The binder covered a patch of strands and flanking loops on a DUF1579 domain-containing protein from Bacteroidota, where hydrophobic side chains lay among charged ones. All structures were computed, and the effect of each mutation was inferred from the predicted interface rather than measured.

Target sequence: MRIIVLIIIGLNFTFSAYTQEKTESVDQLNFMVGKWDGNGWILGKDRIKKHFSQSEIIQSKVKGRALIVNGLGYEIDSTGAITDREIHEAFGIISYNNERKTVTMISFSSMKGRMESDMMILGEKKLQWSFKDEKSGATIRFTEDFSKENKWSEIGEVSMDGENWHQFFEMNLSKQ

Starting binder, a 70-residue minibinder: SAKELFREFKELARKAIEDGDPSPATYLALQALFERVIKAAKDDPERQKAAEEFWKAYLDFIDEEEERRR

Computed backbone of the complex, before any changes:
């Protein structure tokens, strides 16, 4: 009873601590706040990478009850020059969703209209946002890694079965 | 299986073209399925060729839709 019971109690404590949440605040995500710049790529047709320059501005609002996210990316041409051709624009609001009992992001993007995605914590300053597209049956997820000081690394992946994931996106940003 | 993956890929591609669906989510789904079909059919050049033909047909549809929406 002793060792097994102690392990079970320990797991319950860890689970409770992990799910213990500030009811109205997203201050645990303040490491995301700032101005970020860098480069990325997204797969275009023919599976050829289209490179872009990305700017992200994340701000805390309403005394830590929300973060707003402003993203803007410009295509990089074959010579390596940043063009004025906008490849991606997005606006997002990160907040605690009382109905879903988790942090969510409501976002608006040039690729997809309004969507709501759930946050999953993967580790220290590592997050994942996911969305299921009912028309195609695909699940799309973005994994964000802020664990290296002043670095934001992100990949986007798609799956038809939740087991086999195909990467279509990457960006690497530095805090300004 | 390779046969089942190919059927799923073909049906989604055909439906996207028939419905006139140019959405990015469907593109990503088809791209992911295509990769899996090609990998699973590494020793089956006829299935690889068939998958490549469906992929090209879908990309041609996408190109036509992008021109119309411009």
């Amino acid at each position: 009873m002793r060792i097994i019971v102690l392990i079970i109690i320990g797991l319950n404590f860890t689970f409770s601590a992990y799910t213990q949440e500030k009811t109205e605040s997203v201050d645990q995500l303040n490491f995301m706040v700032g101005k970020w710049d860098g480069n990325g790529w997204i797969l275009g047709k023919d599976r050829i990478k289209k490179h872009f320059s990305q700017s992200e501005i994340i701000q805390s609002k309403v005394k830590g009850r929300a973060l707003i996210v402003n993203g803007l990316g410009y295509e990089i041409d074959s010579t390596g020059a940043i063009t004025d051709r906008e490849i991606h624009e997005a606006f997002g609001i990160i907040s605690y969703n009382n109905e879903r009992k988790t942090v969510t992001m409501i976002s608006f993007s040039s690729m997809k209209g309004r969507m709501e995605s759930d946050m999953m914590i993967l580790g220290e300053k590592k997050l994942q946002w996911s969305f299921k597209d009912e028309k195609s049956g695909a699940t799309i997820r973005f994994t964000e890694d802020f664990s290296k000081e002043n670095k934001w690394s992100e990949i986007g992946e798609v799956s038809m079965d939740g087991e086999n994931w195909h990467q279509f996106f990457e960006m690497n940003l530095s805090k300004q | 299986s390779a046969k089942e993956l190919f059927r799923e890929f073909k049906e989604l591609a055909r439906k996207a073209i028939e419905d006139g669906d140019p959405s990015p989510a469907t593109y990503l789904a088809l791209q992911a399925l295509f990769e899996r079909v090609i990998k699973a059919a590494k020793d089956d050049p006829e299935r690889q060729k068939a998958a490549e033909e469906f992929w090209k047909a879908y990309l041609d549809f996408i190109d036509e839709e992008e021109e119309r929406r411009r």

At the start, the binder's second helix lay across this patch, with its L28 against the target's I140, V158 and F168, while the third helix reached the target's K45. Each round tested a mutation on the running best, initially the starting design.

In round 1, L59E rendered the binder far less sticky toward the target in the prediction. The leucine, in the third helix, had rested against the target's K45. Glutamate might seem a natural partner for lysine, but the variant could not be placed reliably on the target, so no contacts could explain the loss.

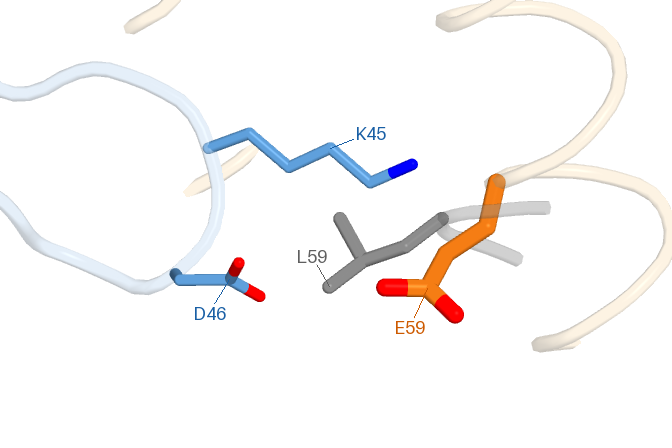
L59E near the target's K45 and D46, with the old side chain in gray, the new one in orange and target residues in blue. Each close-up shows one of several predicted models, with close polar atoms joined by dashes; the text follows the consensus of the predictions, so the two can differ.

The A32G variant of round 2 was expected to bind on par with the running best. Removing this methyl group from the second helix left only a faint contact with the target's H166, and the binder's A29 lost the target's M160. A new hydrogen bond from the binder's Y27 to the backbone of target K45 may have compensated.

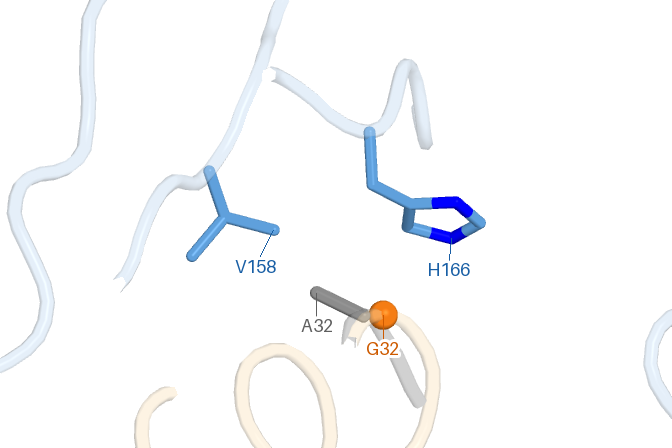
A32G beside the target's V158 and H166.

In round 3, the R36D variant bound the target better, as modelled, and became the running best. The arginine, in the second helix, had formed a salt bridge with the target's D161 and touched N164. Aspartate put a like charge near D161 but hydrogen-bonded to the target's H166, a gain that apparently outweighed the repulsion.

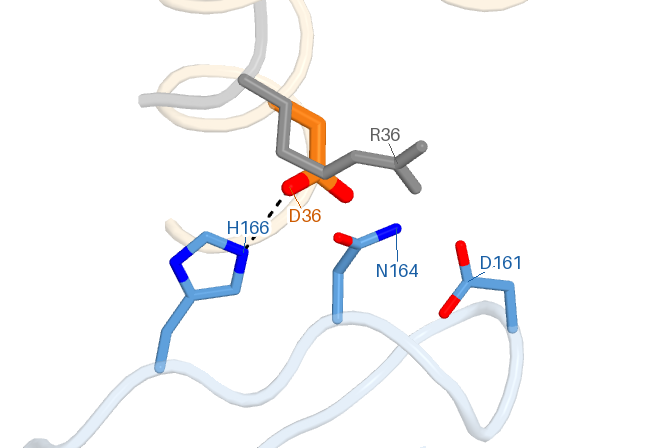
R36D with the target's D161, N164 and H166.

In round 4, P24Y strengthened predicted binding and was carried forward with R36D. Proline, early in the second helix, had touched the target's M111. Tyrosine reached the target's I42 and F168 and hydrogen-bonded to the backbone of L43, plausibly because its long ring could cover hydrophobic surface while delivering a hydroxyl to the strand.

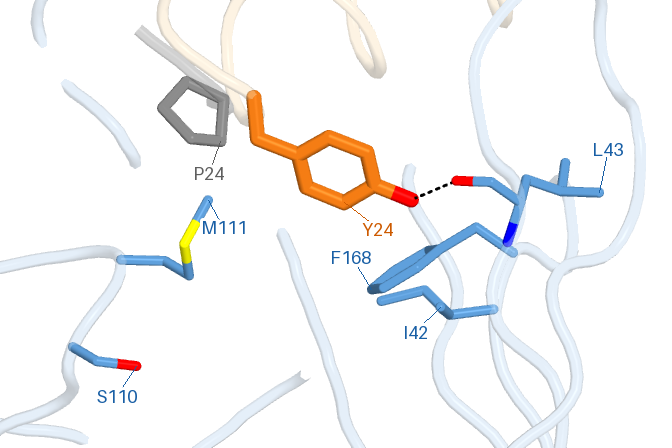
P24Y among the target's I42, L43, M111 and F168.

A25D, in round 5, made the binder no more or less sticky in the model and was set aside. The alanine had sat against the target's D133. Aspartate added contact with the target's I140 and a salt bridge to K112, but its charge lay close to D133, so attraction and repulsion may have cancelled.

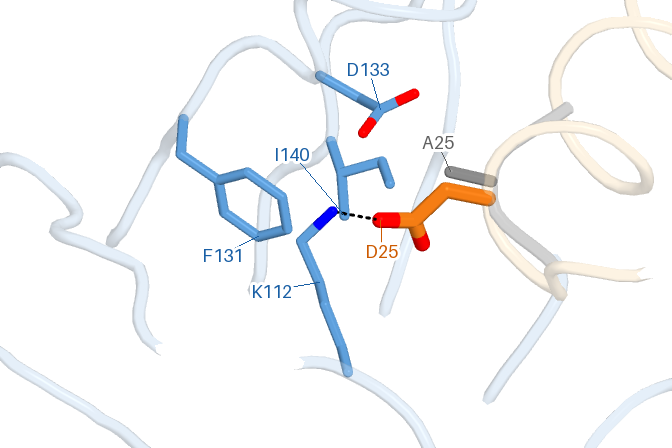
A25D near the target's K112, D133 and I140.

Round 6 brought Y27F, which was expected to bind more strongly and joined the running best. The tyrosine had hydrogen-bonded to the target backbone at G44 and R47. Without the hydroxyl, the ring lay along the target's L43, G44, K45 and R47, suggesting that close fit mattered more here than polar anchoring. The binder's A32 also met target V158, and its K39 hydrogen-bonded to target N164, although its E35 lost a hydrogen bond to target H166.

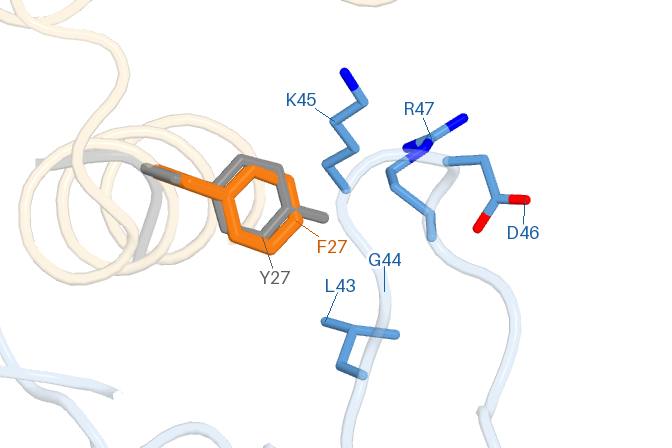
Y27F alongside the target's L43, G44, K45 and R47.

The Y24E variant of round 7 bound worse in the prediction. Glutamate kept the tyrosine's contact with the target's M111 but lost I42, F168 and the backbone bond to L43, and the binder's F27 lost much of its footing. A flexible, charged side chain seemed a poor substitute for a ring on this hydrophobic surface.

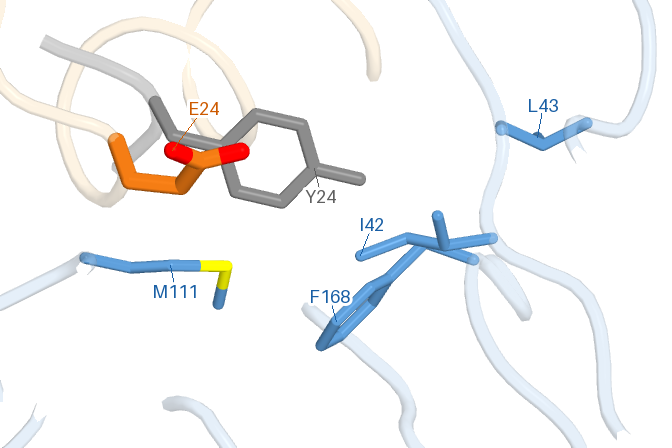
Y24E with the target's I42, L43, M111 and F168.

In round 8, F34W weakened computed binding. Both rings touched the target's R47 from the second helix, but with tryptophan the binder's A32, K39 and L59 lost their contacts with target V158, N164 and R47, respectively. The larger ring may have nudged the helices out of position.

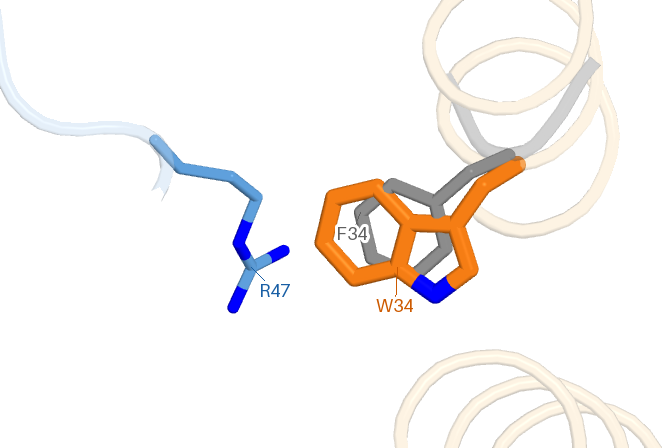
F34W next to the target's R47.

L28D, in round 9, left the binder far less sticky by prediction. Leucine had nestled against the target's V158 and F168, whereas aspartate reached only V158. The binder's Y24 also lost its hold on target I42, L43 and F168. Placing a charge among hydrophobic side chains was probably costly, and the disturbance spread along the helix.

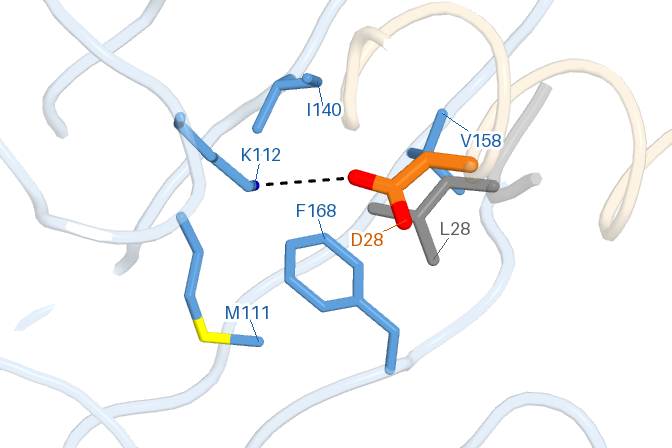
L28D facing the target's I140, V158 and F168.

Round 10's A32Y was expected to show far weaker binding than the running best. Tyrosine kept alanine's contact with the target's V158 and added H166, but the binder's F27 and Q31 came away from target L43. Since glycine had been tolerated earlier, this position likely had room only for a small residue.

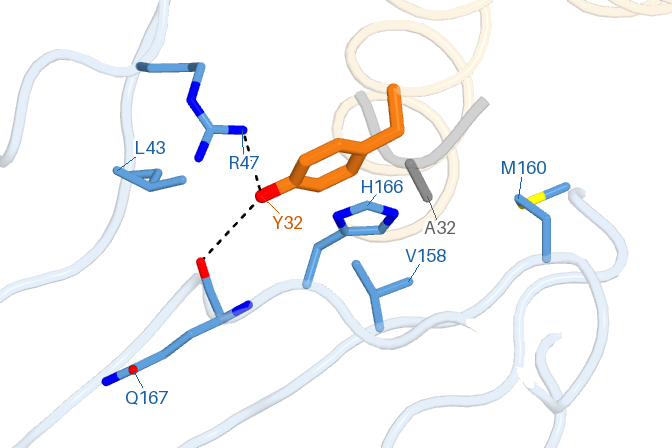
A32Y among the target's L43, V158, M160 and H166.

In round 11, the D21W variant bound about equally in the model and was not kept. This loop aspartate had initially formed a salt bridge with the target's K135 but by now only grazed it. Tryptophan found no lasting partner, so little was lost or gained.

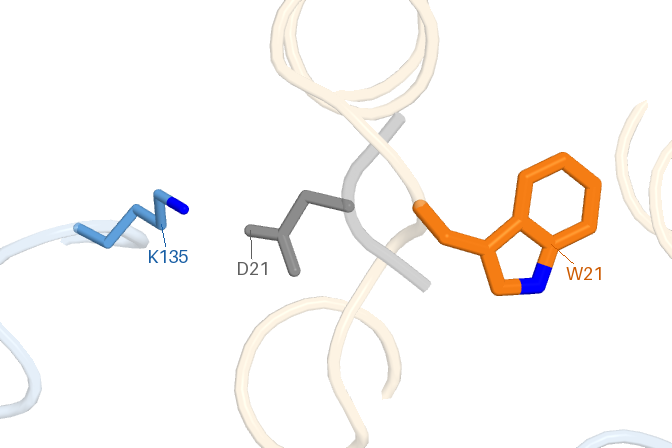
D21W near the target's K135.

D63A, in round 12, left predicted binding essentially unchanged and was not adopted. The starting salt bridge from this third-helix position to the target's K45 had already lapsed, and neither aspartate nor alanine touched the target consistently. Contacts shifted elsewhere without apparent net effect.

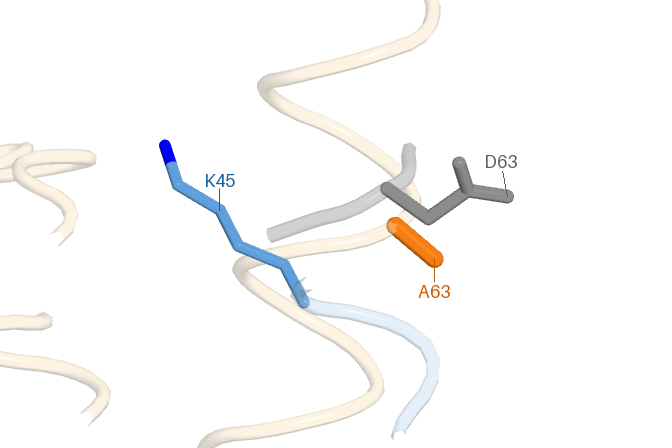
D63A near the target's K45.

In round 13, Y24F rendered the binder less sticky, as computed. The ring still touched the target's I42, M111 and F168, but the hydrogen bond to the L43 backbone disappeared, and the binder's F27 slipped from target L43 and R47. Because only the hydroxyl had been removed, it probably helped to hold this end of the helix in place.

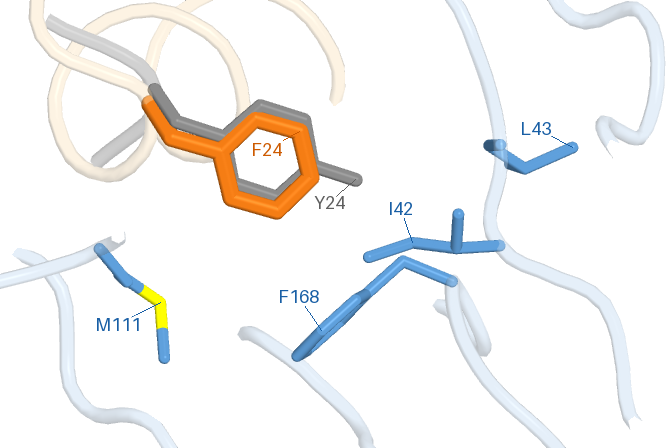
Y24F against the target's I42, L43, M111 and F168.

The K15D variant of round 14 was expected to match the running best, which stayed as it was. The lysine, in the first helix, had only brushed the target's K135. Aspartate offered the opposite charge but made no stable contact, presumably being too far away.

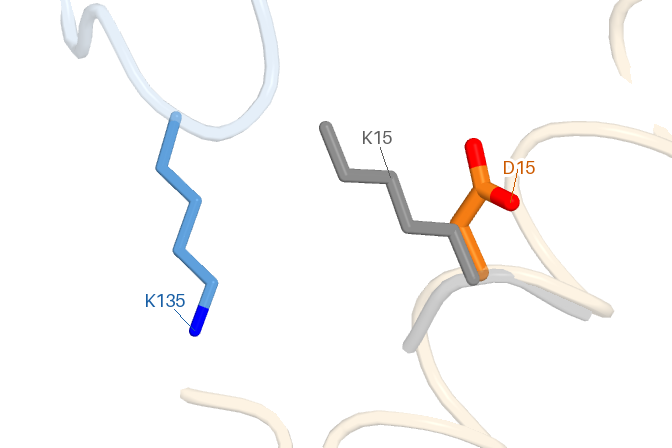
K15D near the target's K135.

In round 15, the L12V variant bound about equally well by prediction and was also set aside. This first-helix leucine had skimmed the target's S136 and M160, and the shorter valine lost touch with them. Such marginal contacts seemed to contribute little.

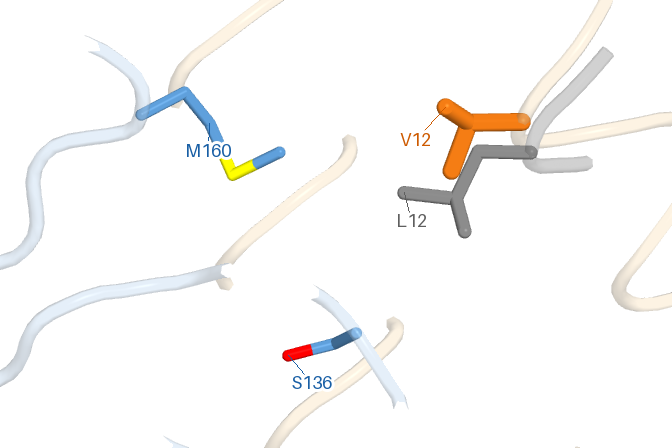
L12V near the target's S136 and M160.

E35D weakened modelled binding in round 16. Glutamate had lain against the target's H166, whereas the shorter aspartate formed a salt bridge with R47 instead. Meanwhile the binder's F27 lost target L43 and R47, and its A32 lost target V158. The new charge pair apparently could not make up for the poorer fit.

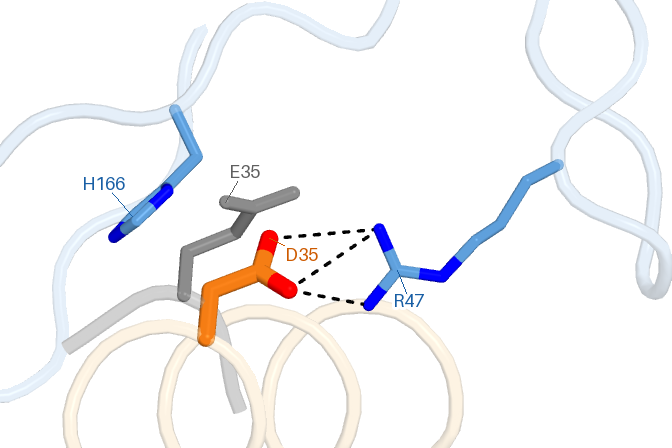
E35D with the target's R47 and H166.

In round 17, Y24I made the binder far less sticky in the prediction. Isoleucine scarcely reached the target's I42 and lost tyrosine's contacts with M111, F168 and the L43 backbone, while the binder's F27 and Q31 left target L43. Hydrophobicity alone was evidently insufficient, perhaps because the short, branched side chain could not span the gap.

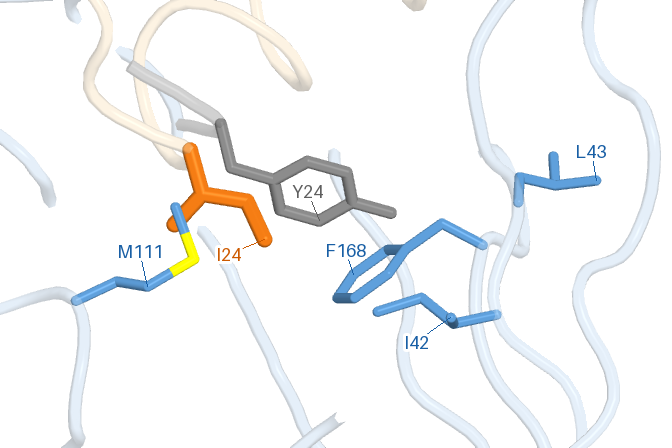
Y24I with the target's I42, L43, M111 and F168.

The best design overall was P24Y+Y27F+R36D, which had a confidently modelled interface and was predicted to bind far better than the starting design.

Final sequence: SAKELFREFKELARKAIEDGDPSYATFLALQALFEDVIKAAKDDPERQKAAEEFWKAYLDFIDEEEERRR

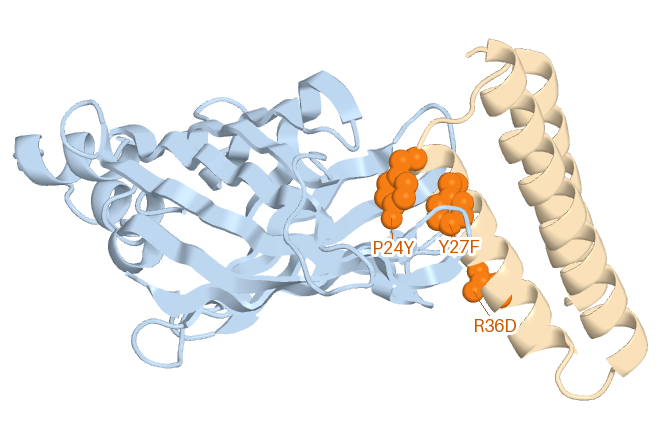
The whole final complex, with the target in pale blue, the binder in pale orange and the side chains changed from the start as orange spheres.

The predictions favored an interface carried by the binder's second helix. Position 24 did best with tyrosine, whose ring covered the target's I42, M111 and F168 while it hydrogen-bonded to the L43 backbone. Position 27 preferred phenylalanine along the target's L43 to R47 stretch, and position 28 a hydrophobic leucine against target V158 and F168. Binder position 32 needed to stay small, and 34 suited phenylalanine better than tryptophan. Beside the target's H166, glutamate was favored at binder position 35 and aspartate at 36. Binder positions 12, 15, 21, 25 and 63 tolerated the substitutions tried without benefit.

The changes to avoid were negative charge at binder positions 24, 28 or 59, loss of the ring or hydroxyl at 24, and extra bulk at 32 or 34. Salt bridges were a poor guide, since one was lost in an improvement and others appeared in variants predicted to bind worse. The models instead favored keeping the binder's Y24, F27 and L28 seated together on the target.